Side-chain replacements in an antibody Fv directed at a Weissella cyclophilin-like protein

The site on the cyclophilin-like domain-containing protein from Weissella mixes acidic and basic side chains with hydrophobic groups and exposed loop backbone. A binder must cover the nonpolar surface while supplying partners for the polar groups it takes out of water.

The target sequence is: MNVTMHLNLDSFEFELADSQVIDELVSKKKLKVTMLDHYGRLYEGDLAEAFSSDDLTTRDLVPGNLYYDIEDKRLVLPYELLKKMDKHYVHLAAAVDVEAFVAFLKQADQEIKLNCKL

The starting Fv is: VH: QVQLQQSGPRLVRPSQTLSLTCAISGDSITSYFAYQSWIRQSPSRGLEWLGRTLVSDDVRNDYAVSVKSRITVNPDTSRNQFTLQLNSVTPEDTALYYCAREVFIYTDGTEEIKFYWGQGTLVTVSS VL: QSALTQPASVSGSPGQSITISCTGTSSDIGFRNYVNWYQQHPDKAPKVLLYEVSKRPSGVSSRFSGSKSGNTASLTISGLQAEDQADYHCSSYANKRTLVFGGGTKLTVL

This is the structural model for those sequences.
């Protein structure tokens, strides 16, 4: 279950996780989010809708993965390893080529525009 | 209580390398998500950010454009400290040098940043 | 030259409110909400008063408040006190990895 995510003018393949949040996002057909850098560690972008979820959560953000921040209702793309966060995240997707994707995020500017057809 | 203690020479000759150390007490350099930074201050330029390091599973450094060809910030996790090296110094590098930490703490879904500064080290670059 | 422009000095009387401005380009300050404000007494390290434009660290008085509109951030000190006499600096992330400072403002309490 791979999707192409467009980040600005570049594209990356992602493997979708098995989650209720992903199922709800897939029902929307499209994902379009403006994401902003947060202190050089991750990108985050607000979603218009909040999702309630019984999905398994994590407090660790692993580079190359897409997460949903339950508390702040945001998509999160970390490019540094961030452990023991005092927030809960649902894992949504993993980049197929982690090294290339993380390198892109490290080089990207303040803002990236995420577009994905689900 | 977290404290930053600076050490290093007060006089450096032109063309030599300026080396400063910042020791962290009351916390581990690897505890919480934190940036370790160096900032300097002079009458002519005011406060000037020089660079930072992040220590996690990988070490990442960011440097100011004005010094990035000459600067290195190194963590030393075994000694719970970090260092500044500034190569090829000139009298224009004379300044009061500070180390600093920004520690990101997440409490009840709220992000808080704790800020810590060293006492400052006045470094003179002169013949 | 400092990337961010602050007035060289401001003054006020006890009990008054004063505001210190910090202005830069869109790339240095306008596009982001990562403005910090610092208080520095003579012979002391700077102390962070505000971060992310308006957030106060624990232990900082609510007399210090911040705002930003376009390319200008502002620090407001209400109920001015004699101990507020100090230098005040602003900083901003110019990109996601580098920080720039203002030139500093000397506040005199008359």
């Amino acid at each position: 279950m791979n999707v192409t995510m467009h980040l600005n003018l570049d594209s990356f393949e992602f493997e979708l996780a098995d989650s209720q949040v992903i199922d709800e996002l897939v029902s929307k057909k499209k994902l379009k989010v403006t994401m902003l850098d947060h202190y050089g560690r991750l990108y985050e972008g607000d979603l218009a809708e909040a999702f309630s979820s019984d999905d398994l959560t994590t407090r660790d953000l692993v580079p190359g993965n897409l997460y949903y921040d339950i508390e702040d209702k945001r998509l999160v793309l970390p490019y540094e390893l961030l452990k023991k966060m005092d927030k809960h995240y649902v894992h949504l997707a993993a980049a197929v080529d982690v090294e290339a994707f993380v390198a892109f995020l490290k080089q990207a500017d303040q803002e990236i525009k995420l577009n994905c057809k689900l | 209580q977290v404290q930053l203690q600076q050490s290093g020479p007060r006089l450096v000759r032109p063309s030599q390398t300026l080396s400063l150390t910042c020791a962290i007490s009351g916390d581990s350099i690897t505890s919480y998500f934190a940036y370790q930074s160096w900032i300097r201050q002079s009458p002519s330029r005011g406060l000037e950010w020089l660079g930072r390091t992040l220590v996690s599973d990988d070490v990442r450094n960011d440097y100011a454009v004005s010094v990035k060809s000459r600067i290195t910030v190194n963590p030393d996790t075994s000694r719970n400290q970090f260092t500044l090296q500034l190569n090829s110094v000139t009298p224009e590098d004379t300044a009061l040098y500070y180390c600093a930490r920004e520690v990101f703490i997440y409490t009840d879904g709220t992000e808080e940043i704790k800020f810590y500064w060293g006492q400052g080290t006045l470094v003179t670059v002169s013949s | 030259q400092s990337a961010l422009t602050q007035p060289a000095s401001v003054s006020g009387s006890p009990g008054q409110s004063i505001t210190i401005s910090c202005t830069g380009t869109s790339s240095d300050i306008g596009f982001r909400n990562y403005v910090n404000w610092y208080q520095q007494h003579p012979d002391k390290a700077p102390k962070v008063l505000l971060y992310e434009v308006s957030k106060r660290p624990s232990g900082v008085s609510s007399r210090f408040s911040g705002s930003k509109s376009g390319n200008t951030a502002s620090l407001t000190i209400s109920g001015l006190q004699a101990e507020d006499q100090a230098d005040y600096h602003c900083s901003s992330y110019a990109n996601k990895r580098t920080l720039v400072f203002g030139g500093g403002t000397k506040l005199t309490v008359l």

All structures and outcomes here come from computed models of the interface, and none is measured. Binder residues are marked VH or VL and numbered sequentially along each chain; unmarked residues belong to the target. Each candidate is made from the parent, the best design so far, and its replacements carry forward only if it ranks higher.

1. VH Arg60Glu gives a poorer predicted binder than the starting design. In the parent, this CDR-H2 arginine forms a salt bridge with Glu80, lies against it, and hydrogen-bonds to the Gly40 backbone. The candidate cannot be placed reliably on the target. Glutamate probably gives up both polar bonds and brings a repelling charge toward Glu80.

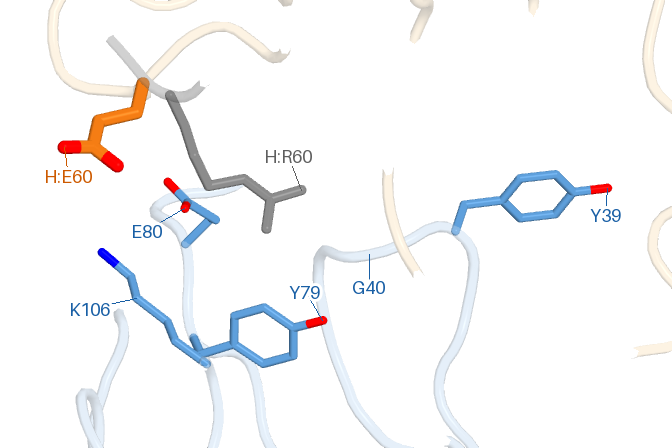
VH Arg60Glu, with the old side chain gray, the new one orange, and target residues including Gly40 and Glu80 blue. The close-ups each come from a single predicted structure, whose polar contacts are dashed; a bond that most other predictions lack is treated as absent in the text.

2. VH Asp57Leu with VL Arg97Lys ranks higher and becomes the parent. In CDR-H2, leucine retains the aspartate's contact with Leu81 and also reaches Pro63. In CDR-L3, the arginine's hydrogen bond to the Lys106 backbone gives way to a lysine that only grazes Lys106 and Gln107. Elsewhere, VH Arg60 stops packing against Glu80, and VH Glu111 loses its hydrogen bond to His38. A better match to the nonpolar Pro63 and Leu81 patch plausibly outweighs these losses, although neither replacement is tested alone.

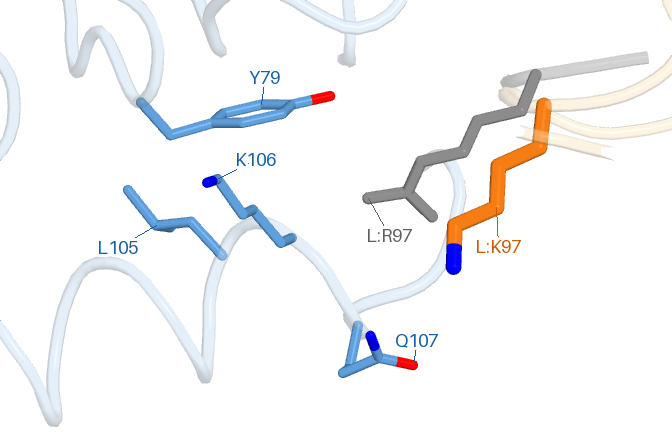
VL Arg97Lys beside target Tyr79, Leu105, Lys106 and Gln107.

3. With VH Tyr35Arg and VH Glu111Val, the modelled interaction gets much weaker. The CDR-H1 tyrosine hydrogen-bonds to the backbone of Tyr39 and Gly40, while the CDR-H3 glutamate pairs with Arg41 and bonds to Asp86 through its own backbone. No dependable arrangement emerges for the candidate. Valine cannot keep the salt bridge, and arginine may fit the tyrosine's place badly, but their effects cannot be separated.

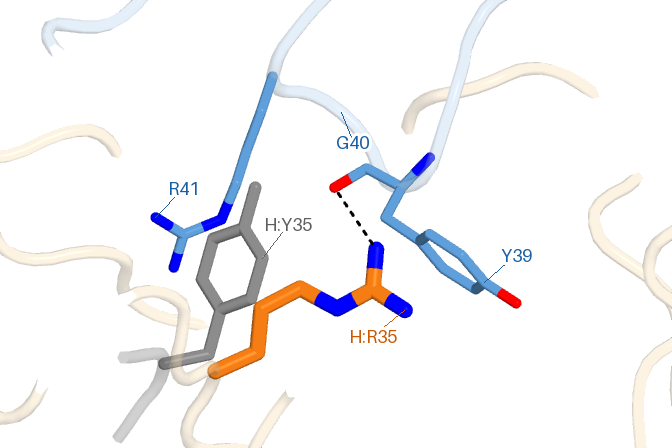
VH Tyr35Arg beside target Tyr39, Gly40 and Arg41.

4. VH Tyr32Ser ranks far lower. This CDR-H1 tyrosine has no persistent contact with the target, yet the candidate's position becomes uncertain without it. The contacts do not explain the result; the ring may support the shape of its own loop.

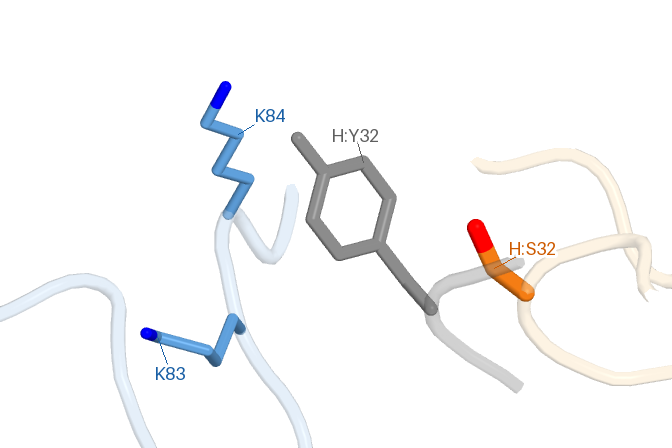
VH Tyr32Ser with target Lys83 and Lys84.

5. Combining VH Leu54Glu and VH Thr110Phe yields a much poorer predicted binder. The CDR-H2 leucine rests against Glu80, whereas the CDR-H3 threonine only brushes Asp86. The new complex is too uncertain for its contacts to be read. A carboxylate beside Glu80 is a likely liability, though the bulky phenylalanine could also contribute.

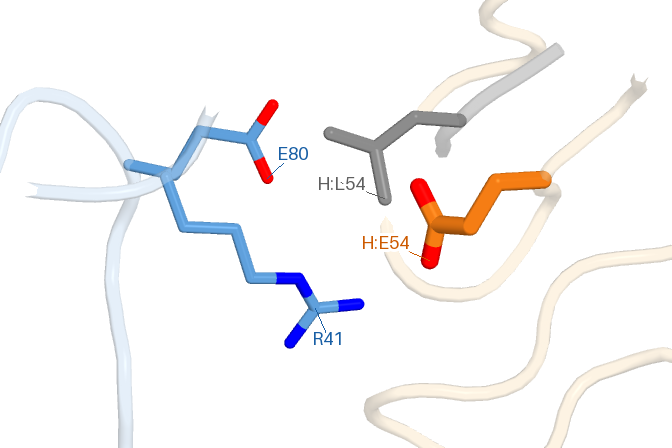
VH Leu54Glu with target Arg41 and Glu80.

6. VH Phe104Tyr makes the modelled interaction much weaker. The parent's CDR-H3 ring packs against Tyr39 and Arg41, and the candidate has no well-defined binding geometry. Since tyrosine adds only a hydroxyl, the position probably lacks either room or a hydrogen-bond partner for that group.

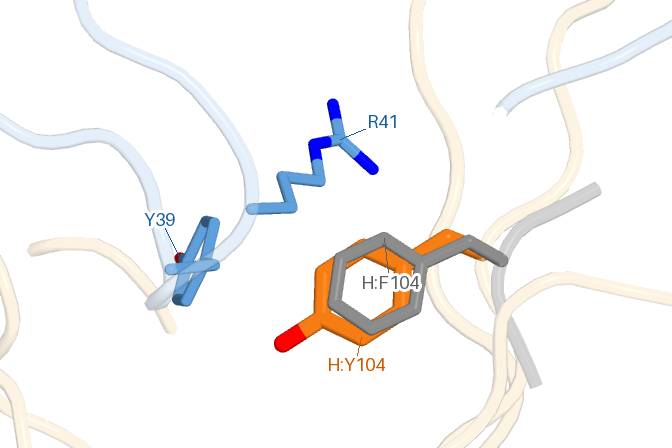
VH Phe104Tyr beside target Tyr39 and Arg41.

7. VH Ser56Asn ranks far higher and is carried forward. Serine at this CDR-H2 position hydrogen-bonds to Glu80. Asparagine keeps that bond, adds one to the Leu81 backbone, and packs against Leu81. The longer reach of the amide probably accounts for the gain, which comes despite VH Glu111 now lying near the similarly charged Asp86.

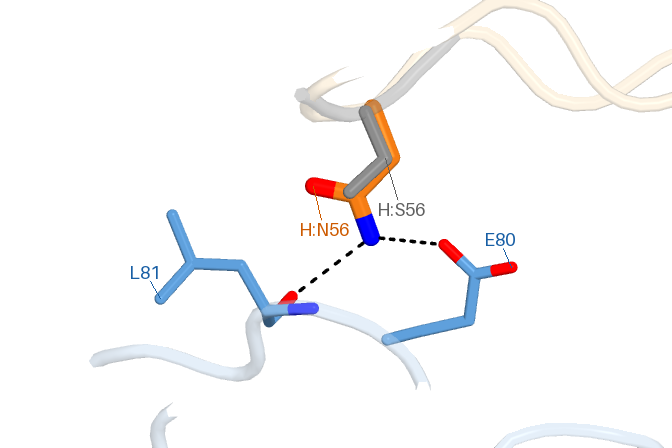
VH Ser56Asn beside target Glu80 and Leu81.

8. The VH Leu57Trp candidate is a poorer predicted binder. Leucine touches both Pro63 and Leu81, but tryptophan retains only Pro63. Nearby, VH Asp58 gains a salt bridge with Lys106 while approaching the acidic Glu80, and VH Glu111 trades its charge conflict with Asp86 for a backbone hydrogen bond. These secondary changes are mixed, and the simplest inference is that the large, rigid indole fits the patch less well than leucine.

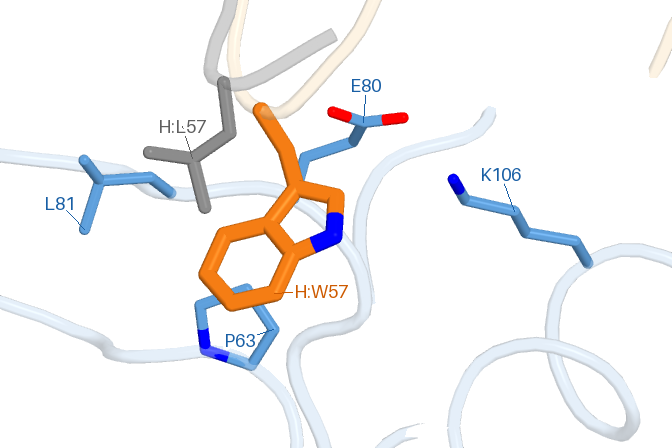
VH Leu57Trp with target Pro63, Glu80, Leu81 and Lys106.

9. With VL Thr98Ser, the modelled interaction gets stronger, and this candidate becomes the parent. Neither side chain at this CDR-L3 position holds a contact with the target, so any effect appears indirect. VL Arg32 gains packing and a salt bridge with Glu44, and the VL Ser27 backbone bonds to Gln110, while VH Asn56 loses its bond to Glu80. Removing a methyl group may let the VL loops settle differently.

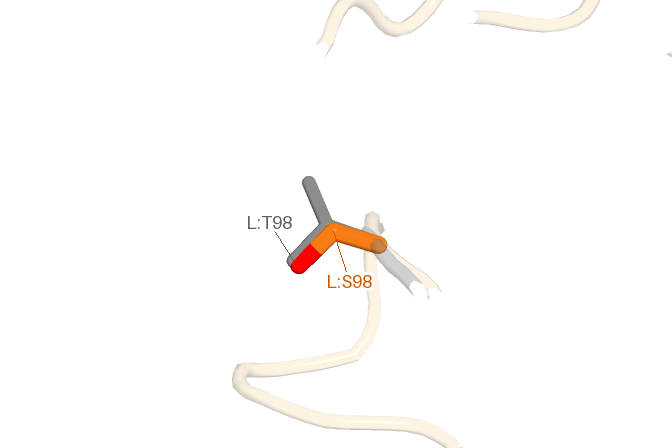
VL Thr98Ser, with no target residue near enough to be drawn.

10. VH Tyr35Arg together with VL Tyr93Leu ranks far lower. In the parent, VH Tyr35 bonds to the backbone of Tyr39 and Gly40, and VL Tyr93 in CDR-L3 lies against Tyr39. The prediction settles on no reliable complex. Disturbing two partners of Tyr39 may be the cause. Both candidates containing VH Arg35 fare badly, which casts suspicion on it without isolating it.

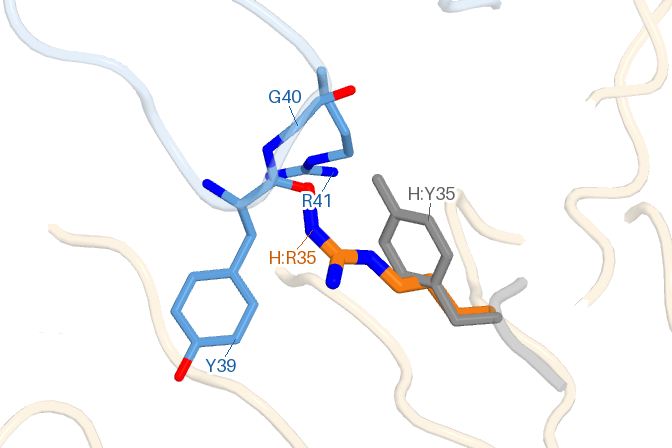
VH Tyr35Arg with target Tyr39, Gly40 and Arg41.

11. Pairing VH Tyr35Phe with VH Gly109Arg weakens the modelled interaction. Lacking the hydroxyl, phenylalanine loses the hydrogen bonds to the Tyr39 and Gly40 backbone and scarcely meets Tyr39. The CDR-H3 arginine preserves glycine's backbone-to-backbone bond with Asp86 and adds a salt bridge to Glu71. The lost hydroxyl bonds may be worth more than the new ion pair, although replacing a flexible glycine could carry its own cost.

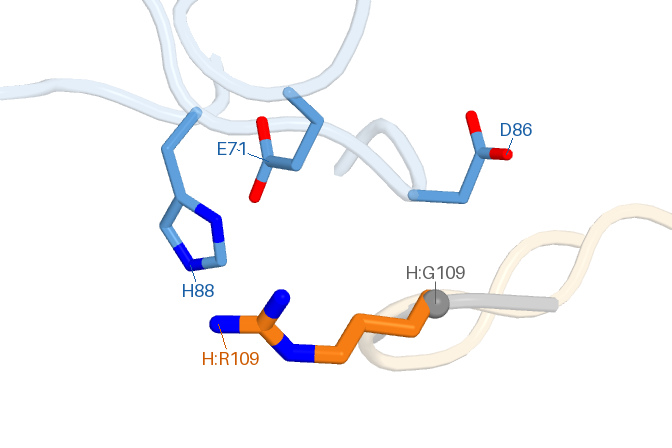
VH Gly109Arg with target Glu71, Asp86 and His88.

12. VL Phe31Gly produces a much poorer predicted binder. The CDR-L1 phenylalanine covers Leu36 and Gln110, while glycine makes no lasting contact. Also lost are the packing of VL Arg32 against Leu36 and the backbone bonds from VL Ser27 to Gln110 and VH Gly109 to Asp86. New contacts between VL Arg32 and Gln110 and a restored bond from VH Asn56 to Glu80 do not compensate. The ring probably both buries target surface and steadies its loop.

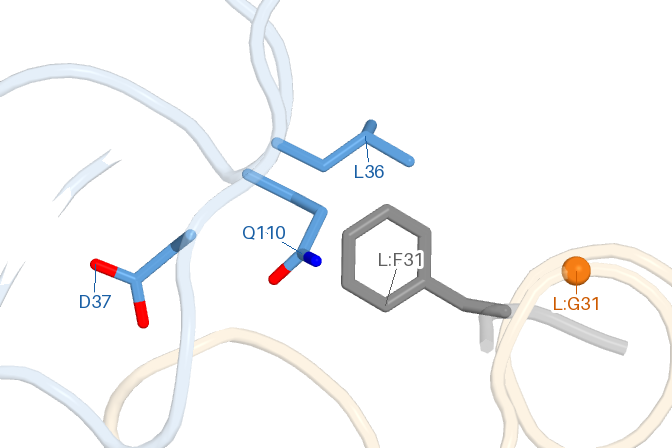
VL Phe31Gly with target Leu36, Asp37 and Gln110.

13. VH Asp108Gly leaves the ranking essentially unchanged, and the parent is retained. The CDR-H3 aspartate only skims Arg59, Asp86 and His88, and glycine has no consistent partner. The neighbouring VH Gly109 loses its backbone bond with Asp86, suggesting that neither this bond nor the aspartate side chain is critical.

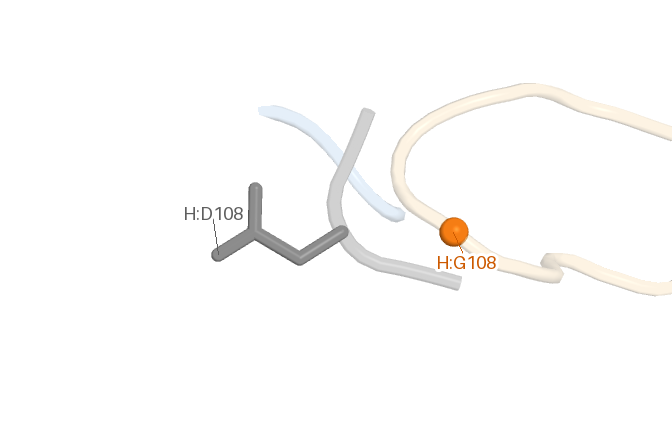
VH Asp108Gly, with the parent overlaid on the new pose and no target residue close enough to show.

14. VL Lys96Ile ranks lower. This CDR-L3 lysine packs against Asp37 and Gln110 and hydrogen-bonds to Tyr43 and the backbone of Leu105, Lys106 and Ala108, while its own backbone bonds to Gln110. Isoleucine makes only marginal contact with Asp109. The VL Asn95 backbone also loses its bond to Gln110, although VH Asn56 regains Glu80. The lysine's ammonium group appears to cap the carbonyls at the end of a target helix, which a short, branched hydrocarbon cannot do.

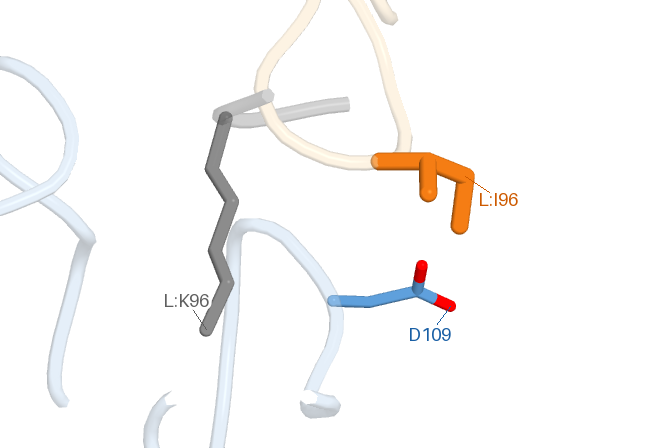
VL Lys96Ile near target Asp109, with the parent overlaid on the new pose.

15. VH Arg52Lys is about as good a predicted binder as the parent and is not adopted. The CDR-H2 arginine makes only glancing contact with Gly40, and lysine has no stable contact. VH Asn56 regains its bond to Glu80 as VL Ser27 loses its bond to Gln110. Either basic residue seems acceptable at a position so loosely engaged.

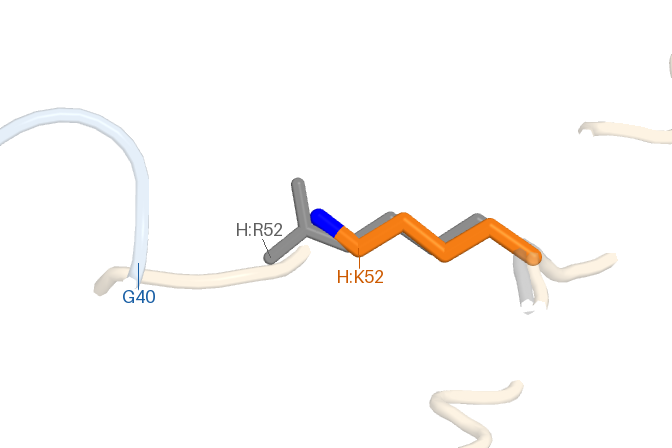
VH Arg52Lys near target Gly40.

The best design overall is candidate 9, which carries VH Ser56Asn, VH Asp57Leu, VL Arg97Lys and VL Thr98Ser. It ranks far higher than the starting Fv, and its interface is predicted with confidence.

Its sequence is: VH: QVQLQQSGPRLVRPSQTLSLTCAISGDSITSYFAYQSWIRQSPSRGLEWLGRTLVNLDVRNDYAVSVKSRITVNPDTSRNQFTLQLNSVTPEDTALYYCAREVFIYTDGTEEIKFYWGQGTLVTVSS VL: QSALTQPASVSGSPGQSITISCTGTSSDIGFRNYVNWYQQHPDKAPKVLLYEVSKRPSGVSSRFSGSKSGNTASLTISGLQAEDQADYHCSSYANKKSLVFGGGTKLTVL

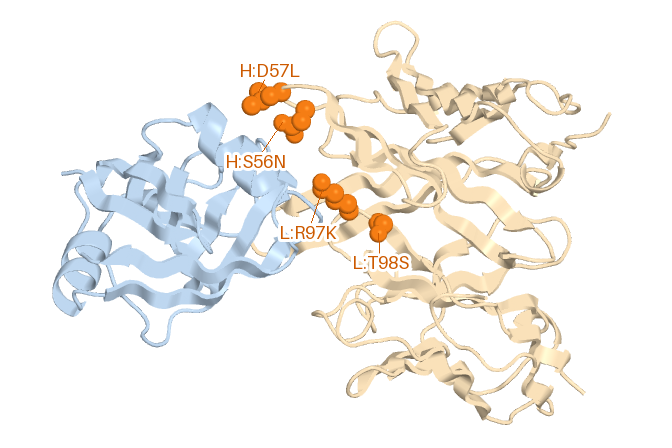
The final complex, with the target pale blue, the binder pale orange, and side chains that differ from the start shown as orange spheres.

The predictions favor a binder that surrounds target Tyr39 with mostly aromatic and aliphatic side chains: VH Phe104, VH Ile113, VL Tyr34 and VL Tyr93, with VL Glu52 adding a hydrogen bond. On the flanks, they favor phenylalanine at VL 31 over Leu36 and Gln110, and a medium-sized hydrophobe such as leucine at VH 57 across Pro63 and Leu81. VH Phe33 and VH Tyr106 also engage the region around Arg41 but are untested.

The preferred polar side chains reach the target's backbone: asparagine at VH 56 for Leu81, lysine at VL 96 for the helix end, and probably tyrosine at VH 35 for Tyr39 and Gly40. Arginine at VH 60 serves both the Gly40 backbone and the charge of Glu80.

The predictions disfavor an acid at VH 60 and probably at VH 54, both near Glu80, along with a hydroxyl on the VH 104 ring, tryptophan at VH 57, glycine at VL 31 and isoleucine at VL 96. VH 52 and VH 108 tolerate the replacements tried. Lack of contact does not make a position free to vary, however, since the models prefer tyrosine to serine at VH 32 and serine to threonine at VL 98.